An isoleucine on a surface loop anchors this site on a DUF5666 domain-containing protein from Planctomycetota. The starting design, a 94-residue helical minibinder, gathers hydrophobic side chains around it. Nothing here was measured: all structures and outcomes come from a model that predicts them.

Target sequence: MSDAPIITGPKSVGVLNKEDDGMVTLKVPGTDYQFKLVPKGETTSSNGEMISGIISAQAERVDVITAGGKFVEPVYGRPRRVQGMITGGDVAANVIIVNAGGAVVHAKLMDLQKAGDFMIGQNVSFDVKPGSTFELSK

Starting binder: SSPEDEAFLKEIKKKMEEAAKKGADAALEAMKKELYKYLKKKKAKGMVNLGWLANIAKKVQDLFIKIAKKNGMDVKKQLQKFQEKLNEVVAKLN

Folding the sequences together gives this model.
């Protein structure tokens, strides 16, 4: 547990399905998003059940932008690029929390960037490394 | 920390202590109200980065823990509620 409170914001929600290769797919209602993610912890999903949880990603260089939409690319498959608004963070873990529209992404920063230097409400854009995870939460 | 931050911490401590006489929920509402007021003021000055926010939130949390213990509250339960109120305050800024 970190010494400071974590500013979390909303969680990602959707319908979770287990894949044959051990990955999970998170389908986001009302959108075409289907994210292929590595399960972290217990992902006791049932077919068609709406669940909530945390999408976590390893960010490459995070850029502050002045304009742009909220999205994750691609719409199908593992997340490769995230764009959206900072709604929170975990400074001790070097994590920013980004509302990317159809998803909320907990992005771990590279060591050269510090989460504490970012501001609530800033718009950001960044690529993510392979291996983004999904962890069920309540 | 800045003199302004220290004055805020002194004031919110006083407000939470007074409200705690009425119960834990009143103390949490006093915390939410005073914290939102201060963060809104700082946001207007462009001074709400995550580092500063985490530091201020921790100091307010530490004050709340002391008040909860002094008043015989269930600290674990009230910290969970504190976290919920903190998230509400930050969400309201946007």
């Amino acid at each position: 547990m970190s010494d400071a409170p974590i500013i979390t914001g909303p969680k990602s929600v959707g319908v979770l399905n287990k894949e044959d290769d051990g990955m999970v797919t998170l389908k986001v209602p009302g959108t075409d998003y289907q994210f292929k993610l590595v399960p972290k912890g217990e992902t006791t999903s049932s077919n068609g059940e709406m669940i909530s949880g945390i999408i976590s990603a390893q960010a490459e260089r995070v850029d502050v932008i002045t304009a742009g939409g909220k999205f994750v690319e691609p719409v199908y498959g593992r997340p490769r690029r995230v764009q959206g608004m900072i709604t929170g963070g975990d400074v001790a873990a070097n994590v920013i929390i980004v509302n990317a529209g159809g998803a909320v992404v907990h992005a771990k920063l590279m060591d050269l960037q510090k989460a504490g230097d970012f501001m609530i409400g800033q718009n950001v854009s960044f690529d993510v490394k392979p291996g983004s995870t999904f962890e069920l939460s309540k | 920390s800045s003199p302004e931050d220290e004055a805020f911490l002194k004031e919110i401590k006083k407000k939470m202590e007074e409200a705690a006489k009425k119960g834990a929920d009143a103390a949490l509402e006093a915390m939410k109200k005073e914290l939102y007021k201060y963060l809104k003021k700082k946001k207007a000055k462009g001074m709400v980065n995550l580092g500063w926010l985490a530091n201020i939130a921790k100091k307010v949390q530490d004050l709340f823990i002391k008040i909860a213990k002094k008043n015989g509250m269930d600290v674990k339960k009230q910290l969970q509620k504190f976290q919920e109120k903190l998230n509400e305050v930050v969400a309201k800024l946007n």

That isoleucine is target I120, touched by binder L50, L53 and V90. Nearby, binder helices 3 and 4 meet the target's N-terminal segment, from D3 to T8. Each mutant is made from the current lead, initially the starting design, and compared with it.

## Q83K

Binder Q83, on helix 4, hydrogen bonds to the backbone of target I6. With lysine here, predicted affinity is essentially unchanged. K83 finds no lasting partner, but binder Q61 and D62 gain hydrogen bonds to target D3 and S2, respectively, which may offset the loss.

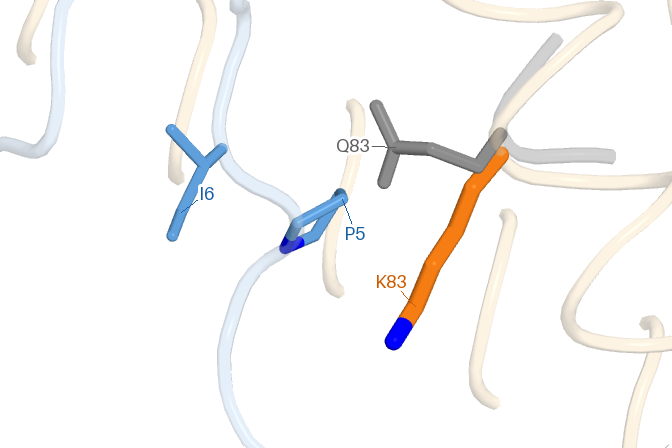
Q83K near target P5 and I6, with the old side chain gray, the new one orange and target residues blue. Each close-up shows one of several predicted models, with close polar atoms joined by dashes; the description keeps to bonds found in a majority of the models.

## K58H

On helix 3, binder K58 lies against target D3 and A4. The histidine mutant ranks about level with the current lead. H58 keeps those contacts, reaches target P5 and hydrogen bonds to the S2 backbone. Bonds to a potentially mobile chain end may be worth little.

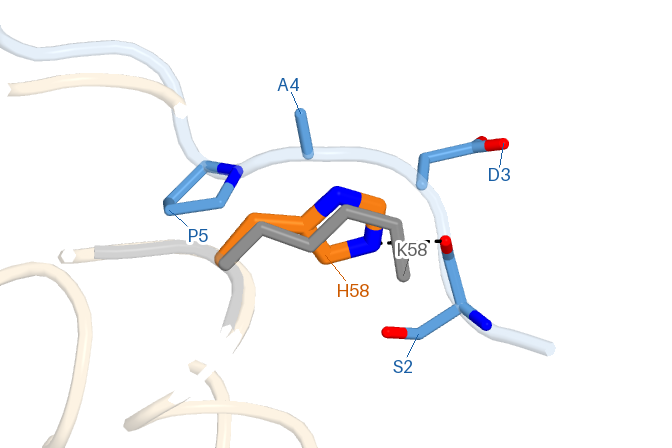
K58H beside target S2, D3, A4 and P5.

## Q61R

Binder Q61, further along helix 3, rests on target P5. Arginine makes no appreciable difference to the ranking. It retains P5 and adds a salt bridge and a backbone hydrogen bond with target D3. Water competes for exposed charges, which could cancel the benefit.

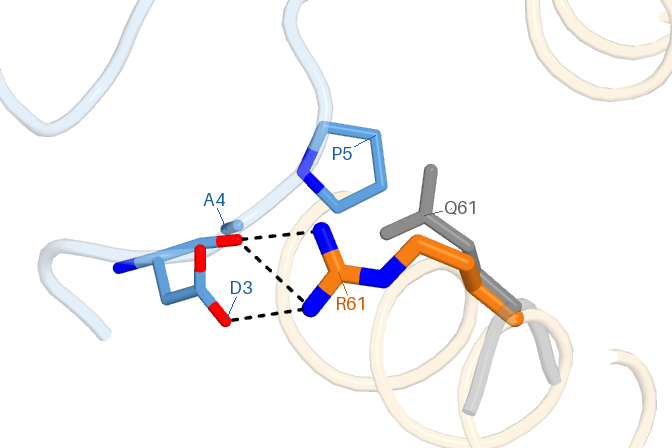
Q61R with target D3, A4 and P5.

## N94R

The binder's last residue, N94, only grazes target I120 and G121. Predicted affinity holds steady with arginine. R94 settles against target T87 and I120 while binder L53 loses I120, so one contact may simply replace another.

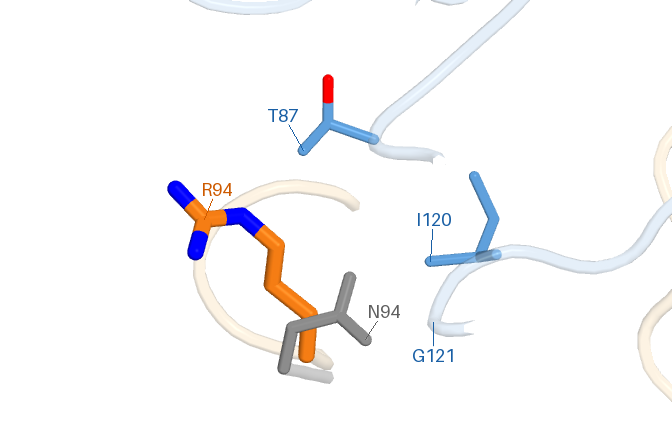
N94R near target T87, I120 and G121.

## L50Q

Binder L50, on helix 3, nestles among target G88, G89, A115, G116, F118 and I120, and its backbone hydrogen bonds to that of F118. The glutamine mutant ranks far lower. No reliable binding arrangement emerges, so new contacts cannot be read. Glutamine is close to leucine in size, which suggests that the problem is burying a polar amide in a largely nonpolar pocket.

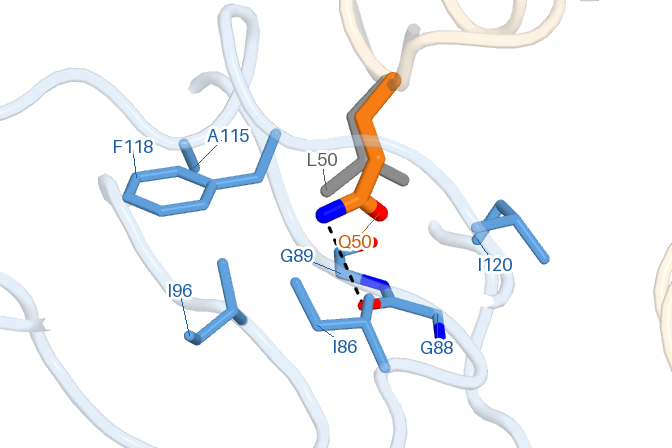
L50Q among target I86, G88, G89, I96, A115, F118 and I120.

## V48W

In the binder loop before helix 3, V48 brushes target M119 and I120. Tryptophan leaves predicted affinity about where it was. W48 makes fuller contact with I120, but binder L53 and V90 both lose it, as though the large ring displaces existing packing.

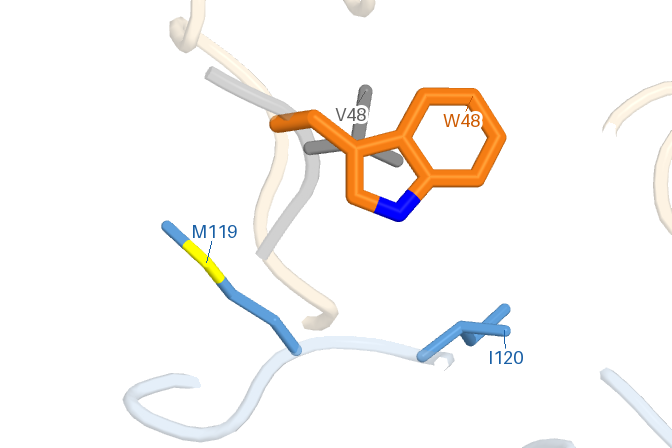
V48W beside target M119 and I120.

## L53Y

Binder L53, on helix 3, bridges target I7 and I120. With tyrosine, the ranking hardly moves. Y53 keeps only I7, and binder L50, L86 and V90 shed contacts. Meanwhile binder M47 reaches target M119 and Q122, and binder V48 forms a backbone hydrogen bond with I120. Gains and losses appear to balance.

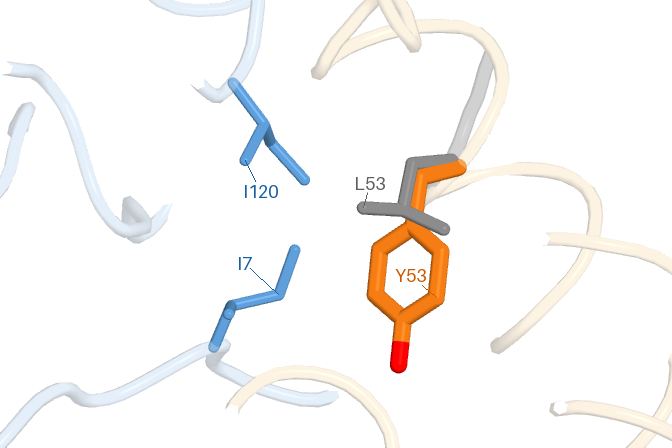
L53Y with target I7 and I120.

## G51K

Binder G51, early in helix 3, shares a backbone hydrogen bond with target G116. Lysine ranks much the same. The bond survives and K51 also leans on G116, suggesting that this main-chain interaction does not require glycine.

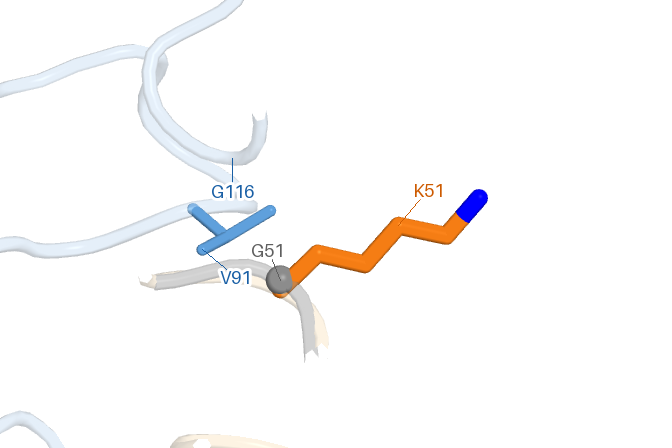
G51K near target V91 and G116.

## K58R

This substitution keeps the positive charge of binder K58, next to target D3 and A4. Predicted affinity shows no real change. R58 extends to target M1 and S2, and binder Q61 and D62 gain hydrogen bonds nearby. As with histidine, extra contact at the target's tip seems to add little.

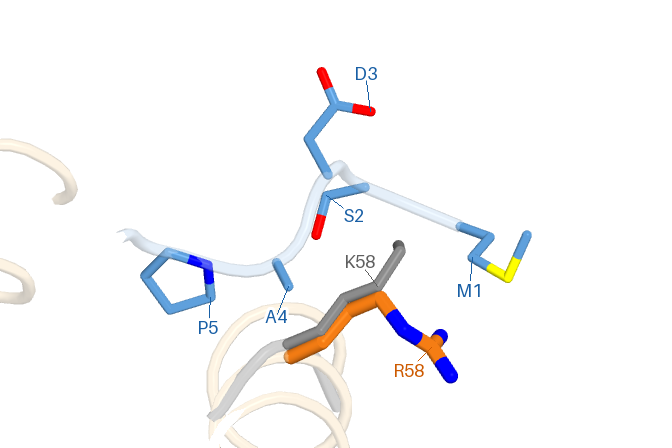
K58R along target residues M1 through P5.

## L53Y/N94F

Aromatic rings replace both binder L53, which touches target I7 and I120, and binder N94, which skims I120 and G121. The pair ranks alongside the current lead. F94 rests on I120, while Y53 scarcely reaches the target. The binder loop gains the contacts seen with L53Y alone, but binder L50, L86 and N87 lose interactions, probably another even trade.

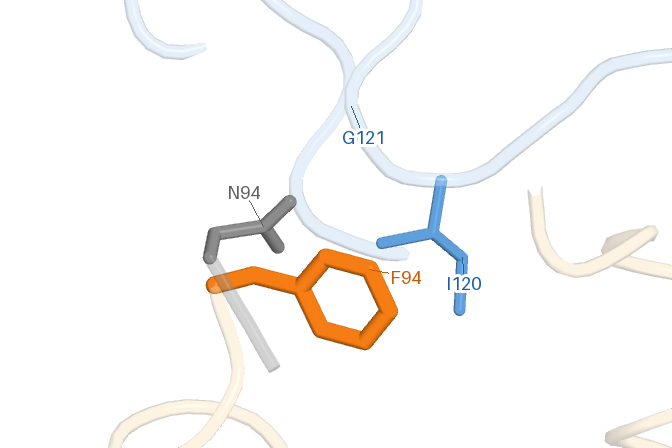
The N94F substitution beside target I120 and G121.

## L50N/K58W

Asparagine replaces binder L50 in the pocket by target F118, and tryptophan replaces binder K58 by target D3 and A4. Predicted affinity decreases sharply, and the binder cannot be placed with confidence. L50N is the likelier cause, given the glutamine result and the tolerance at position 58, but neither substitution is tested alone.

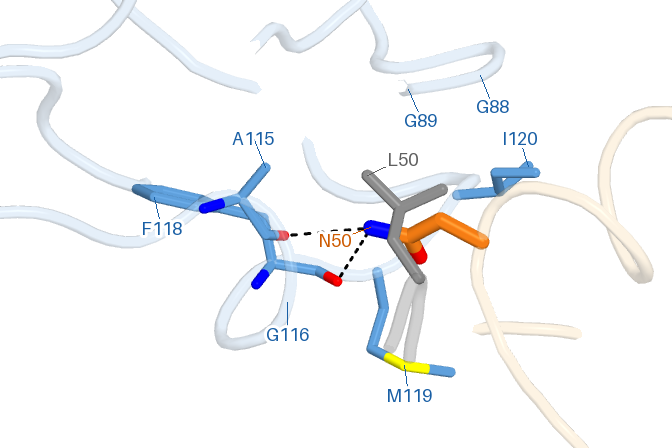
The L50N substitution among target G88, G89, A115, F118 and I120.

## L53R/A54I

These substitutions alter neighbors on binder helix 3: L53 contacts target I7 and I120, and A54 contacts target V91. The mutant ranks far below the current lead, with no dependable model of the complex. A charge between two isoleucines could be costly, as could a branched side chain where alanine fits. The two effects cannot be separated.

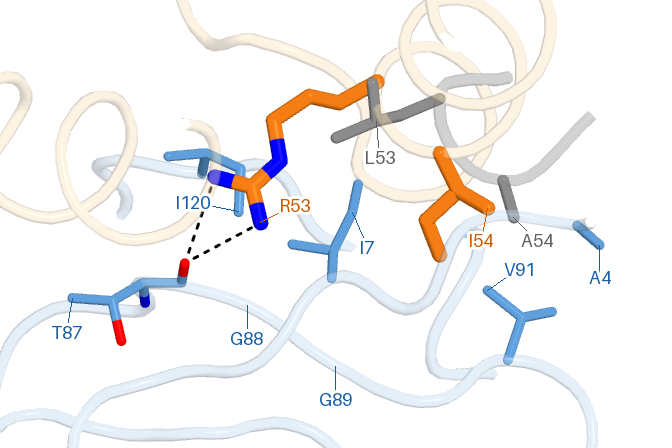
L53R/A54I with target residues including I7, V91 and I120.

## K43F/V48L

Binder K43, on helix 2, has no consistent target contact, and binder V48 only lightly meets target M119 and I120. Predicted affinity increases, and this mutant replaces the starting design as the current lead. F43 and L48 both press against I120, the L48 backbone hydrogen bonds to that of I120, and binder N49 now meets M119. Unlike with V48W, binder L53 and V90 keep their hold on I120. Enclosing the isoleucine more fully probably explains the gain, which belongs to the pair.

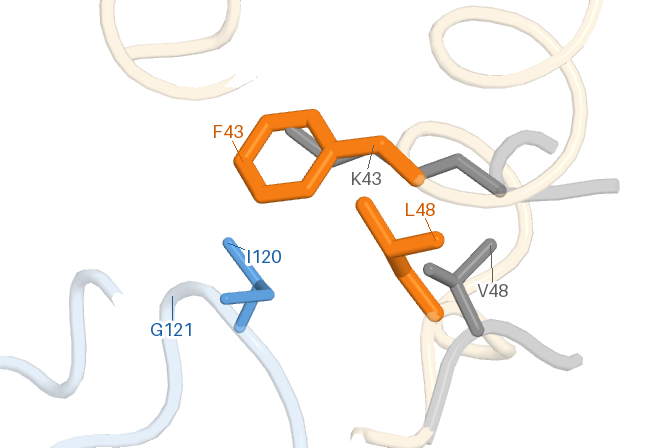
K43F/V48L beside target I120 and G121.

## N49S

In the new lead, binder loop residue N49 lies against target M119. The serine mutant ranks higher and becomes the current lead, carrying K43F/V48L with it. S49 touches the same methionine, so the contacts do not explain the gain. A smaller side chain may suit the loop's shape.

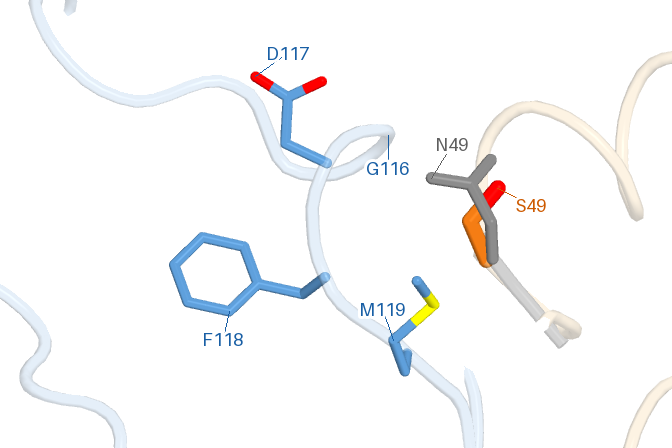
N49S near target G116, D117, F118 and M119.

## F43V

Binder F43 reaches target I120 from helix 2. Valine brings a large decrease in predicted affinity. V43 makes no sustained target contact, probably because it is too short. The original lysine also made none, so the lost contact may not account for the whole drop, but hydrophobicity alone is evidently insufficient.

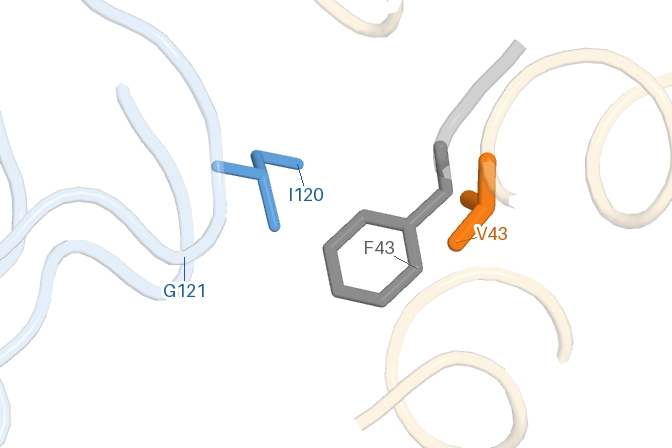
F43V with target I120 and G121.

## G46I/L50F

Binder loop residue G46 sits at the edge of target M119, while binder L50 fills the pocket by target F118. Together, the substitutions rank much lower. I46 has no stable target contact. F50 keeps the backbone bond and reaches target I7, I86 and M119, but leaves G89, A115 and G116. The ring may fit the pocket poorly, or losing glycine may strain the loop.

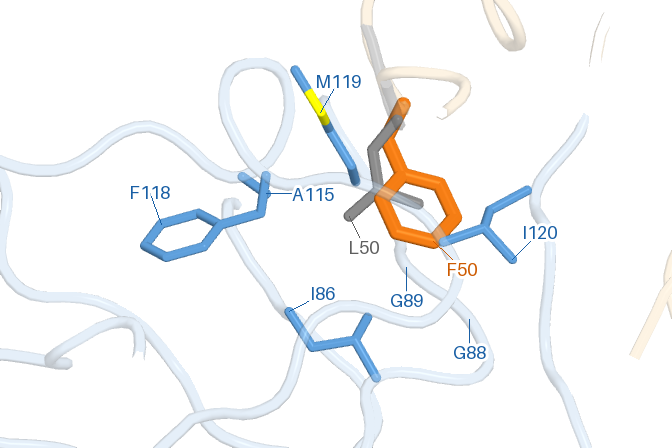
The L50F substitution among target I86, G88, A115, F118, M119 and I120.

## F82Y

Binder F82, on helix 4, makes only glancing contact with target P5. Adding a hydroxyl has a negligible effect on predicted affinity. Y82 has no persistent target contact, consistent with a peripheral position.

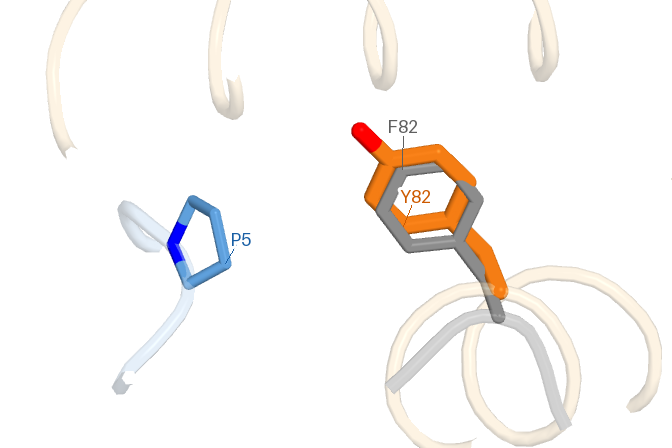
F82Y near target P5.

## A57Y

The methyl group of binder A57, on helix 3, sits against target P5. With tyrosine, predicted affinity decreases steeply. Y57 touches P5 and I7, but binder L53 loses I120, binder L86 loses I7, and binder N87 loses its bond to the target T8 backbone. The ring probably wedges apart closely fitted surfaces.

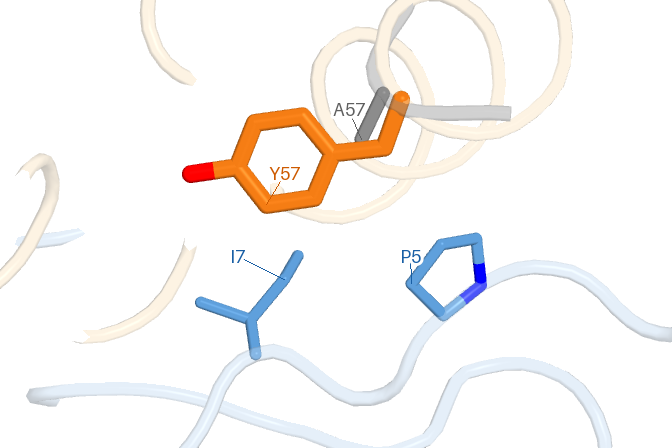
A57Y beside target P5 and I7.

## K42M/Q80K

Neither binder K42, on helix 2, nor Q80, on helix 4, regularly touches the target. The mutant ranks on a par with the current lead and is not kept. Both new side chains also stay off the interface, which likely explains the indifference, although binder Q61 gains a hydrogen bond to the target D3 backbone.

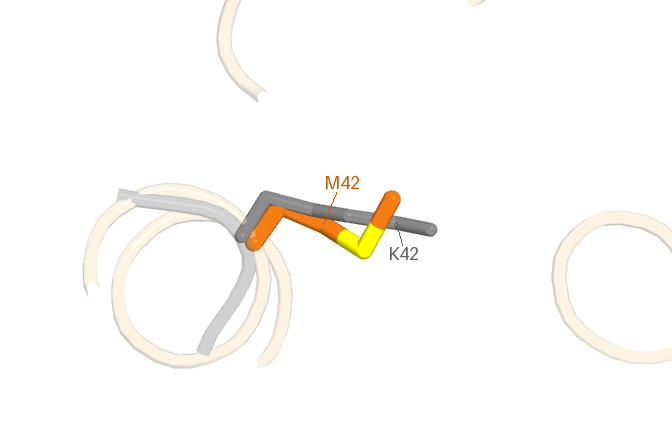
The K42M substitution, with no target residue close enough to draw.

## The resulting design

The best design overall is K43F/V48L/N49S, which ranks far higher than the start and has a confidently predicted interface.

Final binder: SSPEDEAFLKEIKKKMEEAAKKGADAALEAMKKELYKYLKKKFAKGMLSLGWLANIAKKVQDLFIKIAKKNGMDVKKQLQKFQEKLNEVVAKLN

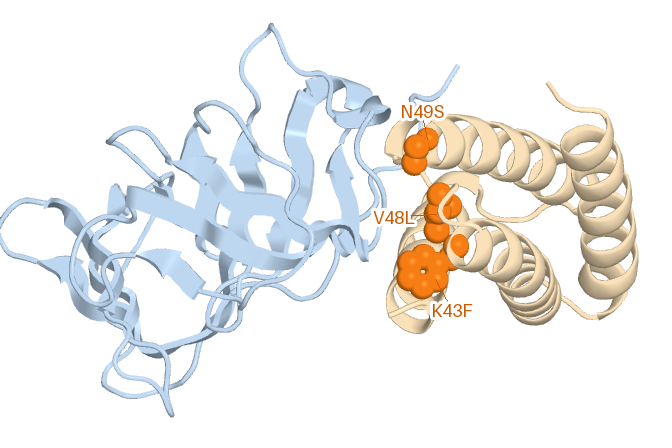
The final complex, with the target pale blue, the binder pale orange and the side chains changed by K43F/V48L/N49S as orange spheres.

## What this target wants

The predictions favor a hydrophobic collar around target I120, formed by binder F43, L48, L50, L53 and V90. Position 43 appears to need the reach of phenylalanine, and serine is preferred to asparagine at 49. Leucine suits the pocket at position 50: every mutant replacing it ranks far lower, though only glutamine is tested alone. Backbone hydrogen bonds from binder L48, L50 and G51 to target I120, F118 and G116 align this region.

Along the target's N-terminal segment, the favored arrangement keeps a small binder A57 against P5, nonpolar L86 against P5 and I7, and polar N87 bonded to T8. Substitutions that add polar contacts near target S2 and D3 bring no clear predicted benefit, nor do large side chains that gain one contact at the expense of another.

The predictions argue against a polar residue at binder position 50, a short one at 43 and a bulky one at 57, as well as the combinations L53R/A54I and G46I/L50F. They favor adding packing around target I120 while preserving the fit already there.